# Fitting a nanobody to a Burkholderia DUF2188 protein

A surface that mixes charged and nonpolar side chains asks a binder to cover hydrocarbon without stranding charges away from water. The largely helical site on this Burkholderia DUF2188 domain-containing protein poses that problem. All structures and outcomes here are computed, and the verdicts on binding express modelled interface quality that no experiment has tested.

Target sequence: MPWDDERYPPSMRNLPPPVRGKAIEIANALLRRGRAEGSAIRIAIAQAKRWGRVHAASADAVERRR

Starting nanobody: QVQLVESGGGLVQAGGSLRLSCAASGSIPRLLDMGWYRQAPGKQREVVATSFSSGTTAYADSVKGRFTISRDNDKNTVDLQMNNLKPEDTADYYCRAIGEEDVFTDSGYWGQGTQVTVSS

Numbering is sequential along each chain and follows no antibody scheme. Target residues are always identified as such, and all others belong to the nanobody. Each mutant derives from the running best, initially the starting design.

## 1. L32N and F104W

With L32N and F104W, computed binding falls sharply. Originally, L32 in CDR1 rests against target E25, while F104 in CDR3 lies against target L30, I43 and Q47. Tryptophan may be too bulky there, but the mutant cannot be placed reliably, and asparagine may share the blame.

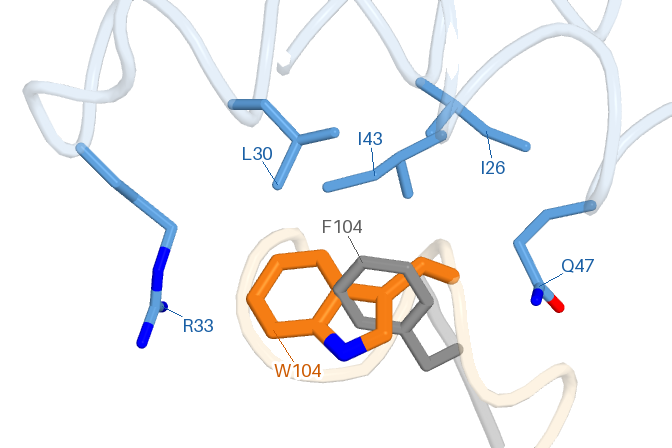
F104W beside target L30, I43 and Q47, with the old side chain gray, the new one orange and target residues blue. Dashes in these pictures mark polar contacts in a single prediction; the description keeps to bonds found in a majority of the models.

## 2. L32H, E100G and D106S

Combining L32H, E100G and D106S gives a poorer predicted binder of uncertain orientation. In the starting CDR3, E100 forms a salt bridge with target R32, and D106 hydrogen-bonds to target H55. Removing both carboxylates plausibly costs these interactions, although the histidine's contribution cannot be separated.

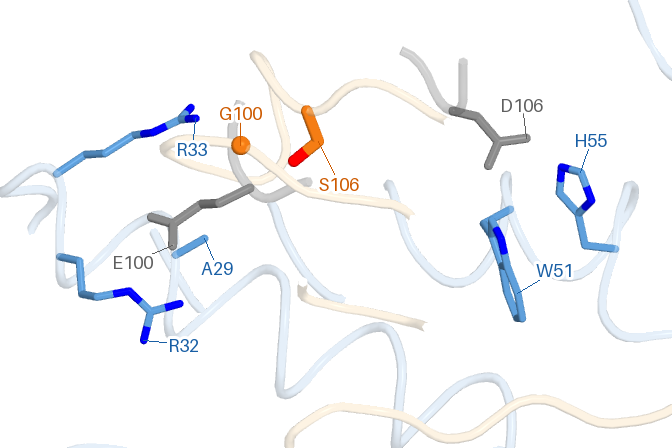
E100G and D106S, overlaid on the earlier pose, near target R32 and H55.

## 3. L32D and F52R

The L32D, F52R mutant underperforms badly in silico, without a dependable binding geometry. F52 in CDR2 normally covers target P18, G21, K22, E25 and W51. Arginine would bring positive charge toward target K22, and aspartate negative charge toward target E25, so both could be repelled.

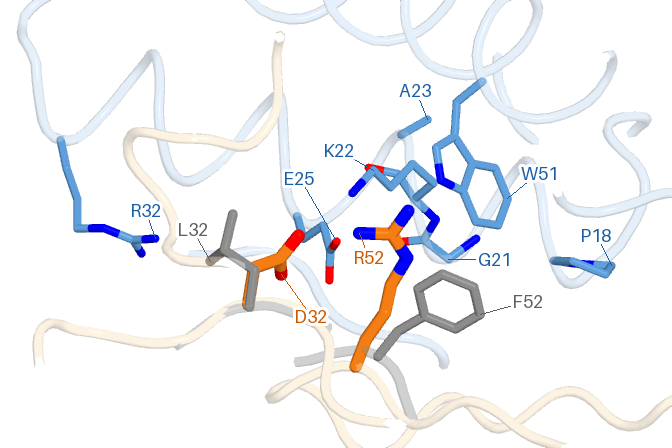
F52R and L32D, overlaid on the earlier pose, with target K22, E25 and W51.

## 4. L32F, Y59N and R96D

Together, L32F, Y59N and R96D lower computed binding greatly. Beforehand, Y59 in CDR2 only grazes target S58, as R96 in CDR3 does target H55. These slight contacts explain little, and without a trustworthy complex, crowding by F32 near target E25 remains conjecture.

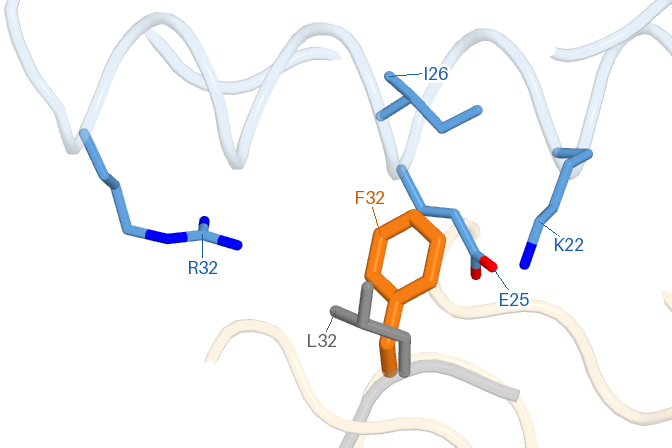
L32F, overlaid on the earlier pose, near target E25 and R32.

## 5. S53T, T56I and V103L

The mutant carrying S53T, T56I and V103L is predicted to bind better and becomes the running best. In CDR2, T53 retains the hydroxyl and the hydrogen bonds to target E25. Where T56 meets only target P17, I56 also reaches target D5, R20 and G21. In CDR3, L103 adds target A29 to the existing contact with target I26.

Elsewhere, D33 gains a backbone hydrogen bond to target E25, framework Y37 hydrogen-bonds to target H55, and S54 meets target D4. Wider packing around preserved polar contacts probably helps, though no mutation can be credited alone.

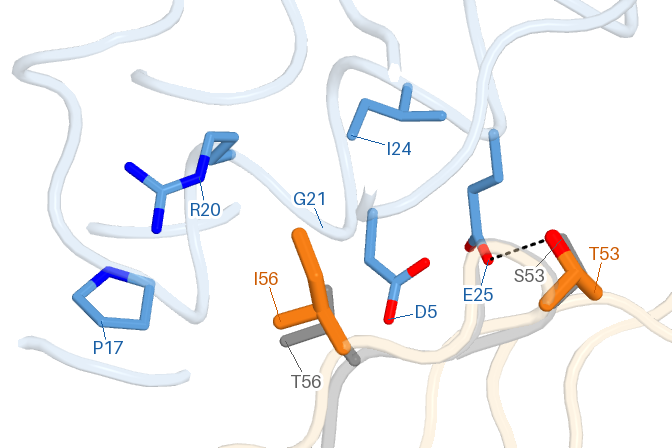
T56I and S53T with target D5, P17, R20 and E25.

## 6. L32K, F52N and F104L

Introducing L32K, F52N and F104L yields a far poorer predicted binder with no reliable placement. Lysine replaces a leucine that now just brushes target E25 and R32. The likelier cost is losing the broad rings that meet target W51 (F52) and target I43 (F104).

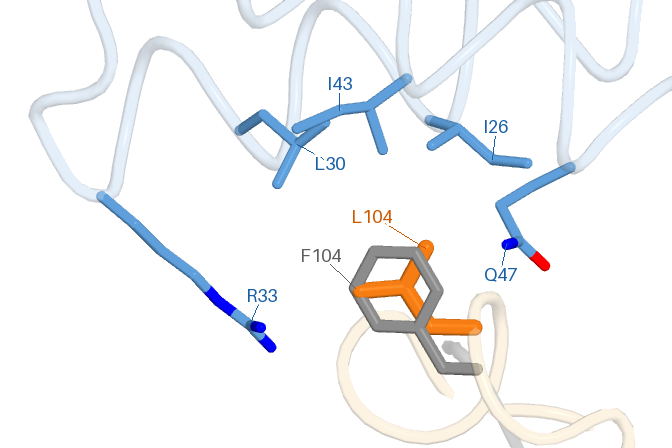
F104L with target L30, I43 and Q47.

## 7. P29T and I98S

P29T and I98S raise computed binding substantially, and both join the running best. Position 29 in CDR1 has no consistent target contact before or after, and position 98 in CDR3 only skims target K22 in either form. Direct contacts therefore do not explain the gain.

The loops may instead settle differently. L32, framework V47 and R96 now lie against target E25, A57 and H55, respectively, while L103 leaves target I26.

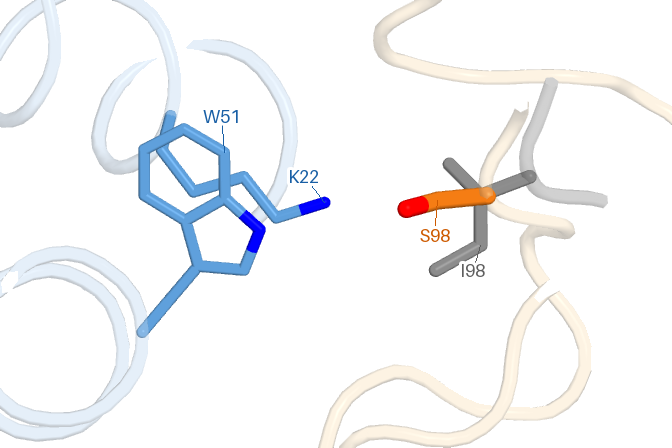
I98S with target K22 and W51.

## 8. D33N and F52M

With D33N and F52M, the nanobody is predicted to bind much worse. N33 in CDR1 hydrogen-bonds to target E25 but lacks the aspartate's salt bridge to target K22. M52 keeps target P18, G21 and W51 yet also loses that lysine, and L103 parts from target L30 and R33. Engaging the lysine may matter more than relieving repulsion between D33 and target E25.

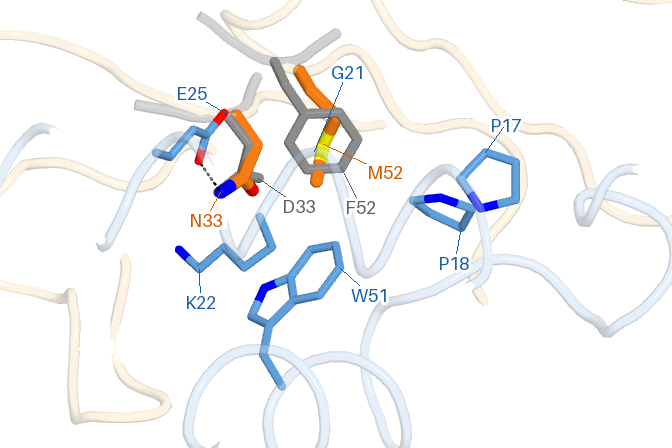
F52M and D33N with target K22, E25 and W51.

## 9. R30E and T53F

The R30E, T53F mutant greatly underperforms in silico and cannot be positioned with confidence. R30 in CDR1 lies against target R32, so reversing its charge looks attractive. However, phenylalanine replaces the small hydroxyl-bearing residue bonded to target E25, which could mask any benefit.

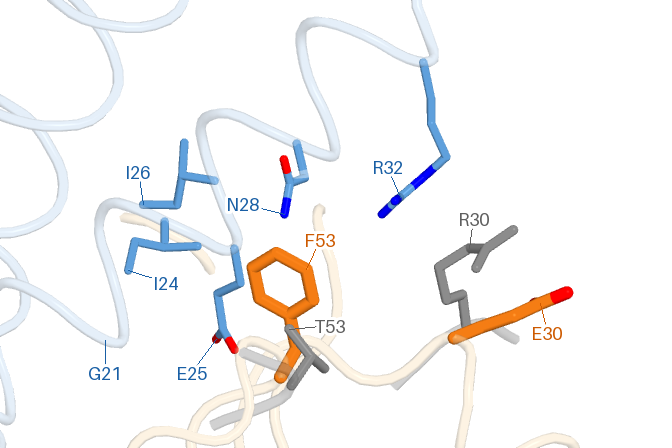
T53F and R30E, overlaid on the earlier pose, near target E25 and R32.

## 10. D33L, S54R and T105Y

After D33L, S54R and T105Y, computed binding drops steeply and the complex is uncertain. Leucine cannot form the salt bridge to target K22. Arginine may overfill the space by target D4 and I24, where S54 in CDR2 makes a backbone-to-backbone hydrogen bond with target D5. The original T105 in CDR3 hardly reaches target Q47.

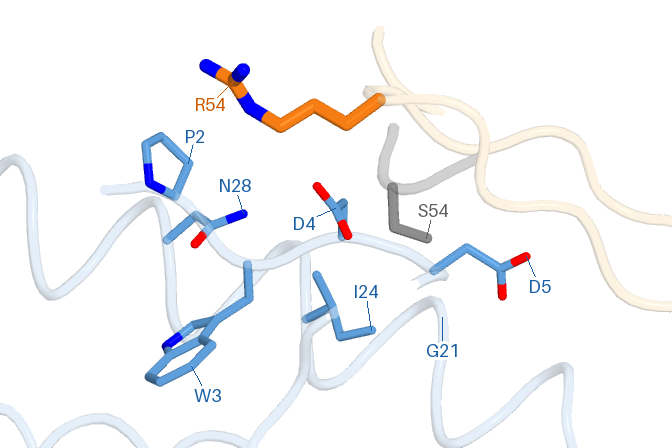
S54R with target D4, D5 and I24.

## 11. L32T, F52L and A58G

L32T, F52L and A58G make a much poorer predicted binder. T32 still meets target E25, but L52 loses target P18, and G58 in CDR2 only grazes that proline where alanine rests against it. D33 and T53 also lose backbone hydrogen bonds to target E25, although D33 gains contact with target W51. The smaller residues seem to leave the proline poorly covered.

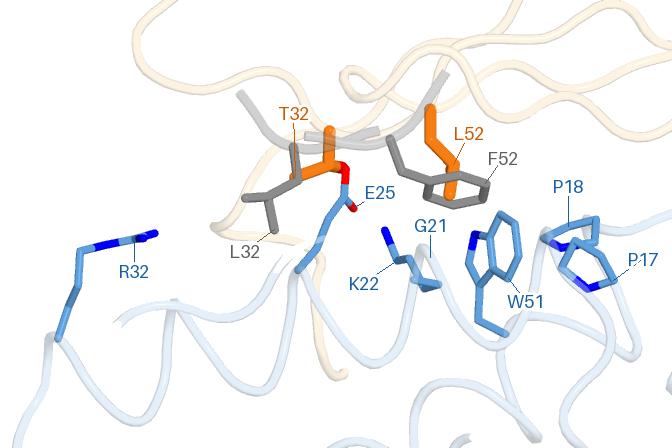
F52L and L32T with target P18, E25 and W51.

## 12. D33N, S54V and T105P

The combination of D33N, S54V and T105P is predicted to bind far worse, with no credible arrangement on the target. The charge partnering target K22 disappears again. Branched valine could also disturb the backbone pairing with target D5, and proline could distort CDR3.

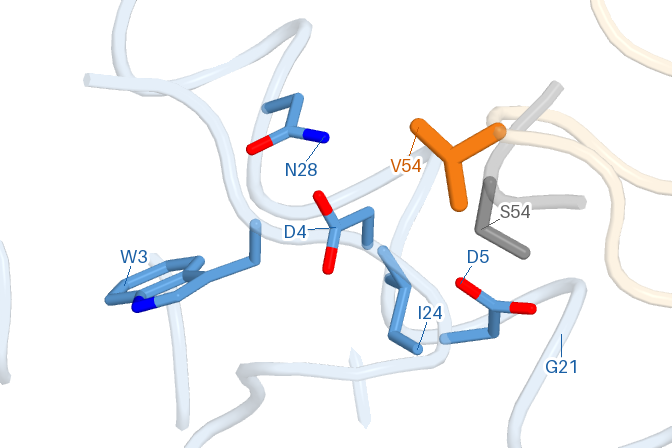
S54V, overlaid on the earlier pose, near target D4, D5 and I24.

## 13. I56E and T105N

I56E with T105N sends computed binding far down and leaves the geometry unresolved. Since T105 scarcely contacts the target, suspicion falls on replacing the isoleucine spread across target D5, P17, R20 and G21. Glutamate could pair with the arginine, but would also approach the aspartate and be costly to bury.

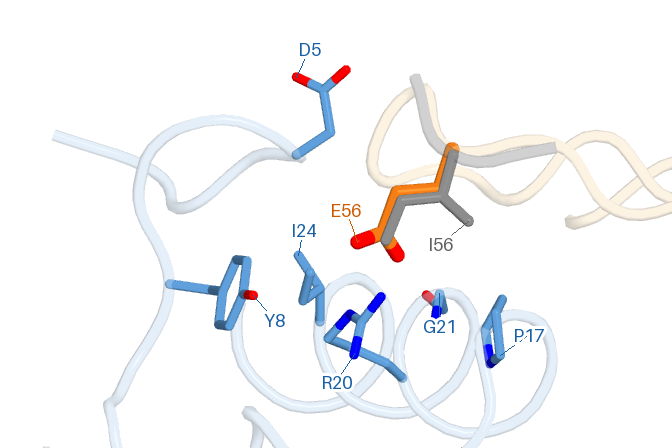
I56E, overlaid on the earlier pose, with target D5, P17 and R20.

## 14. S98Y and L103I

The S98Y, L103I mutant underperforms in silico by a wide margin. Y98 gains packing against target W51. I103, however, meets only target I26, whereas L103 contacts target A29, L30 and R33 and makes a backbone hydrogen bond to target Q47. These losses may outweigh the new contact, and either mutation could cause them.

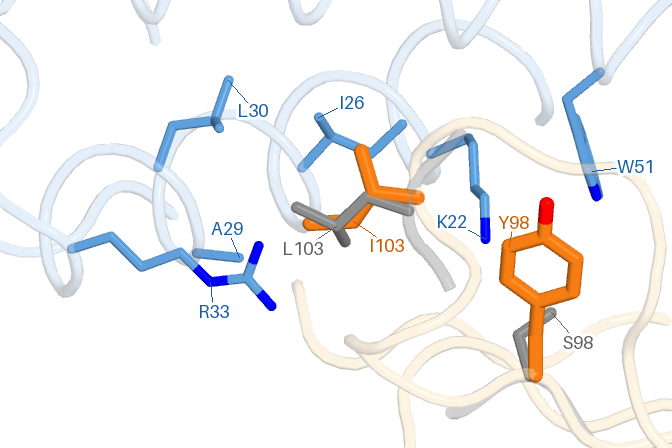
L103I and S98Y with target I26, A29, L30 and W51.

## 15. D33N, T53D and F104G

From D33N, T53D and F104G comes a far poorer predicted binder, whose contacts cannot be assigned. Each mutation is a plausible liability: N33 lacks the charge that complements target K22, D53 sets an acid beside target E25, and G104 offers target I43 and Q47 no side chain.

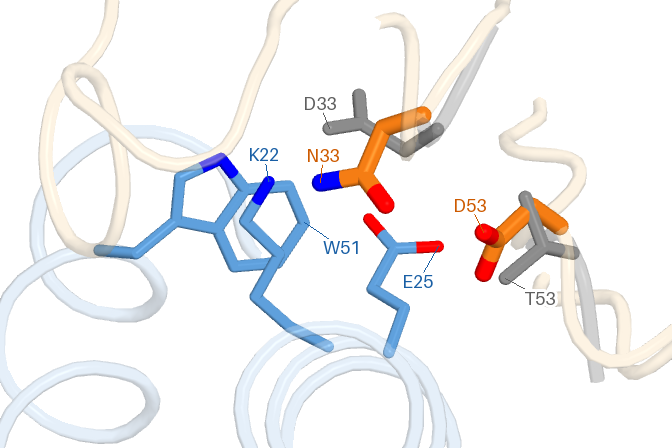
T53D and D33N, overlaid on the earlier pose, near target K22 and E25.

## 16. R30M, T53D and S54I

Bearing R30M, T53D and S54I, the nanobody is predicted to bind much worse and lacks a convincing orientation. Methionine removes a like charge near target R32. Against that, D53 may repel target E25, and I54 may crowd the serine's niche by target D4 and I24.

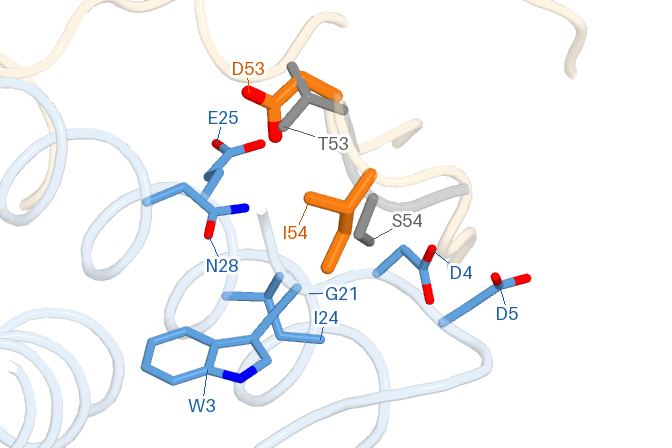
S54I and T53D, overlaid on the earlier pose, with target D4, I24 and E25.

## What the predictions favor

The overall best is mutant 7, carrying P29T, S53T, T56I, I98S and V103L. It is a far better predicted binder than the starting design, with moderate confidence in its modelled interface.

Final sequence: QVQLVESGGGLVQAGGSLRLSCAASGSITRLLDMGWYRQAPGKQREVVATSFTSGITAYADSVKGRFTISRDNDKNTVDLQMNNLKPEDTADYYCRASGEEDLFTDSGYWGQGTQVTVSS

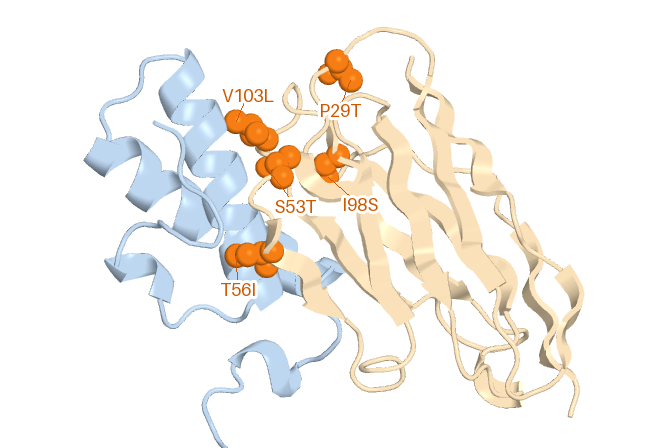
The final complex, with the target pale blue, the nanobody pale orange and side chains that differ from the start as orange spheres.

Because every mutant combines mutations, preferences at single positions are inferences. The predictions favor a polar core, with an acid at position 33 facing target K22 and a small hydroxyl-bearing residue at 53 facing target E25. Around it, they favor phenylalanine at 52 and alanine at 58 over target P18, compact serine at 54, and hydrophobic isoleucine at 56.

In CDR3, the preferred pattern sets L103 against target A29, L30 and R33, and F104 against target I43 and Q47, with E100 and D106 partnering target R32 and H55. T29 and S98 are favored as a pair despite minimal contact. The models argue against neutralizing D33, replacing either interface phenylalanine, enlarging position 54, charging position 56 or adding acids beside target E25.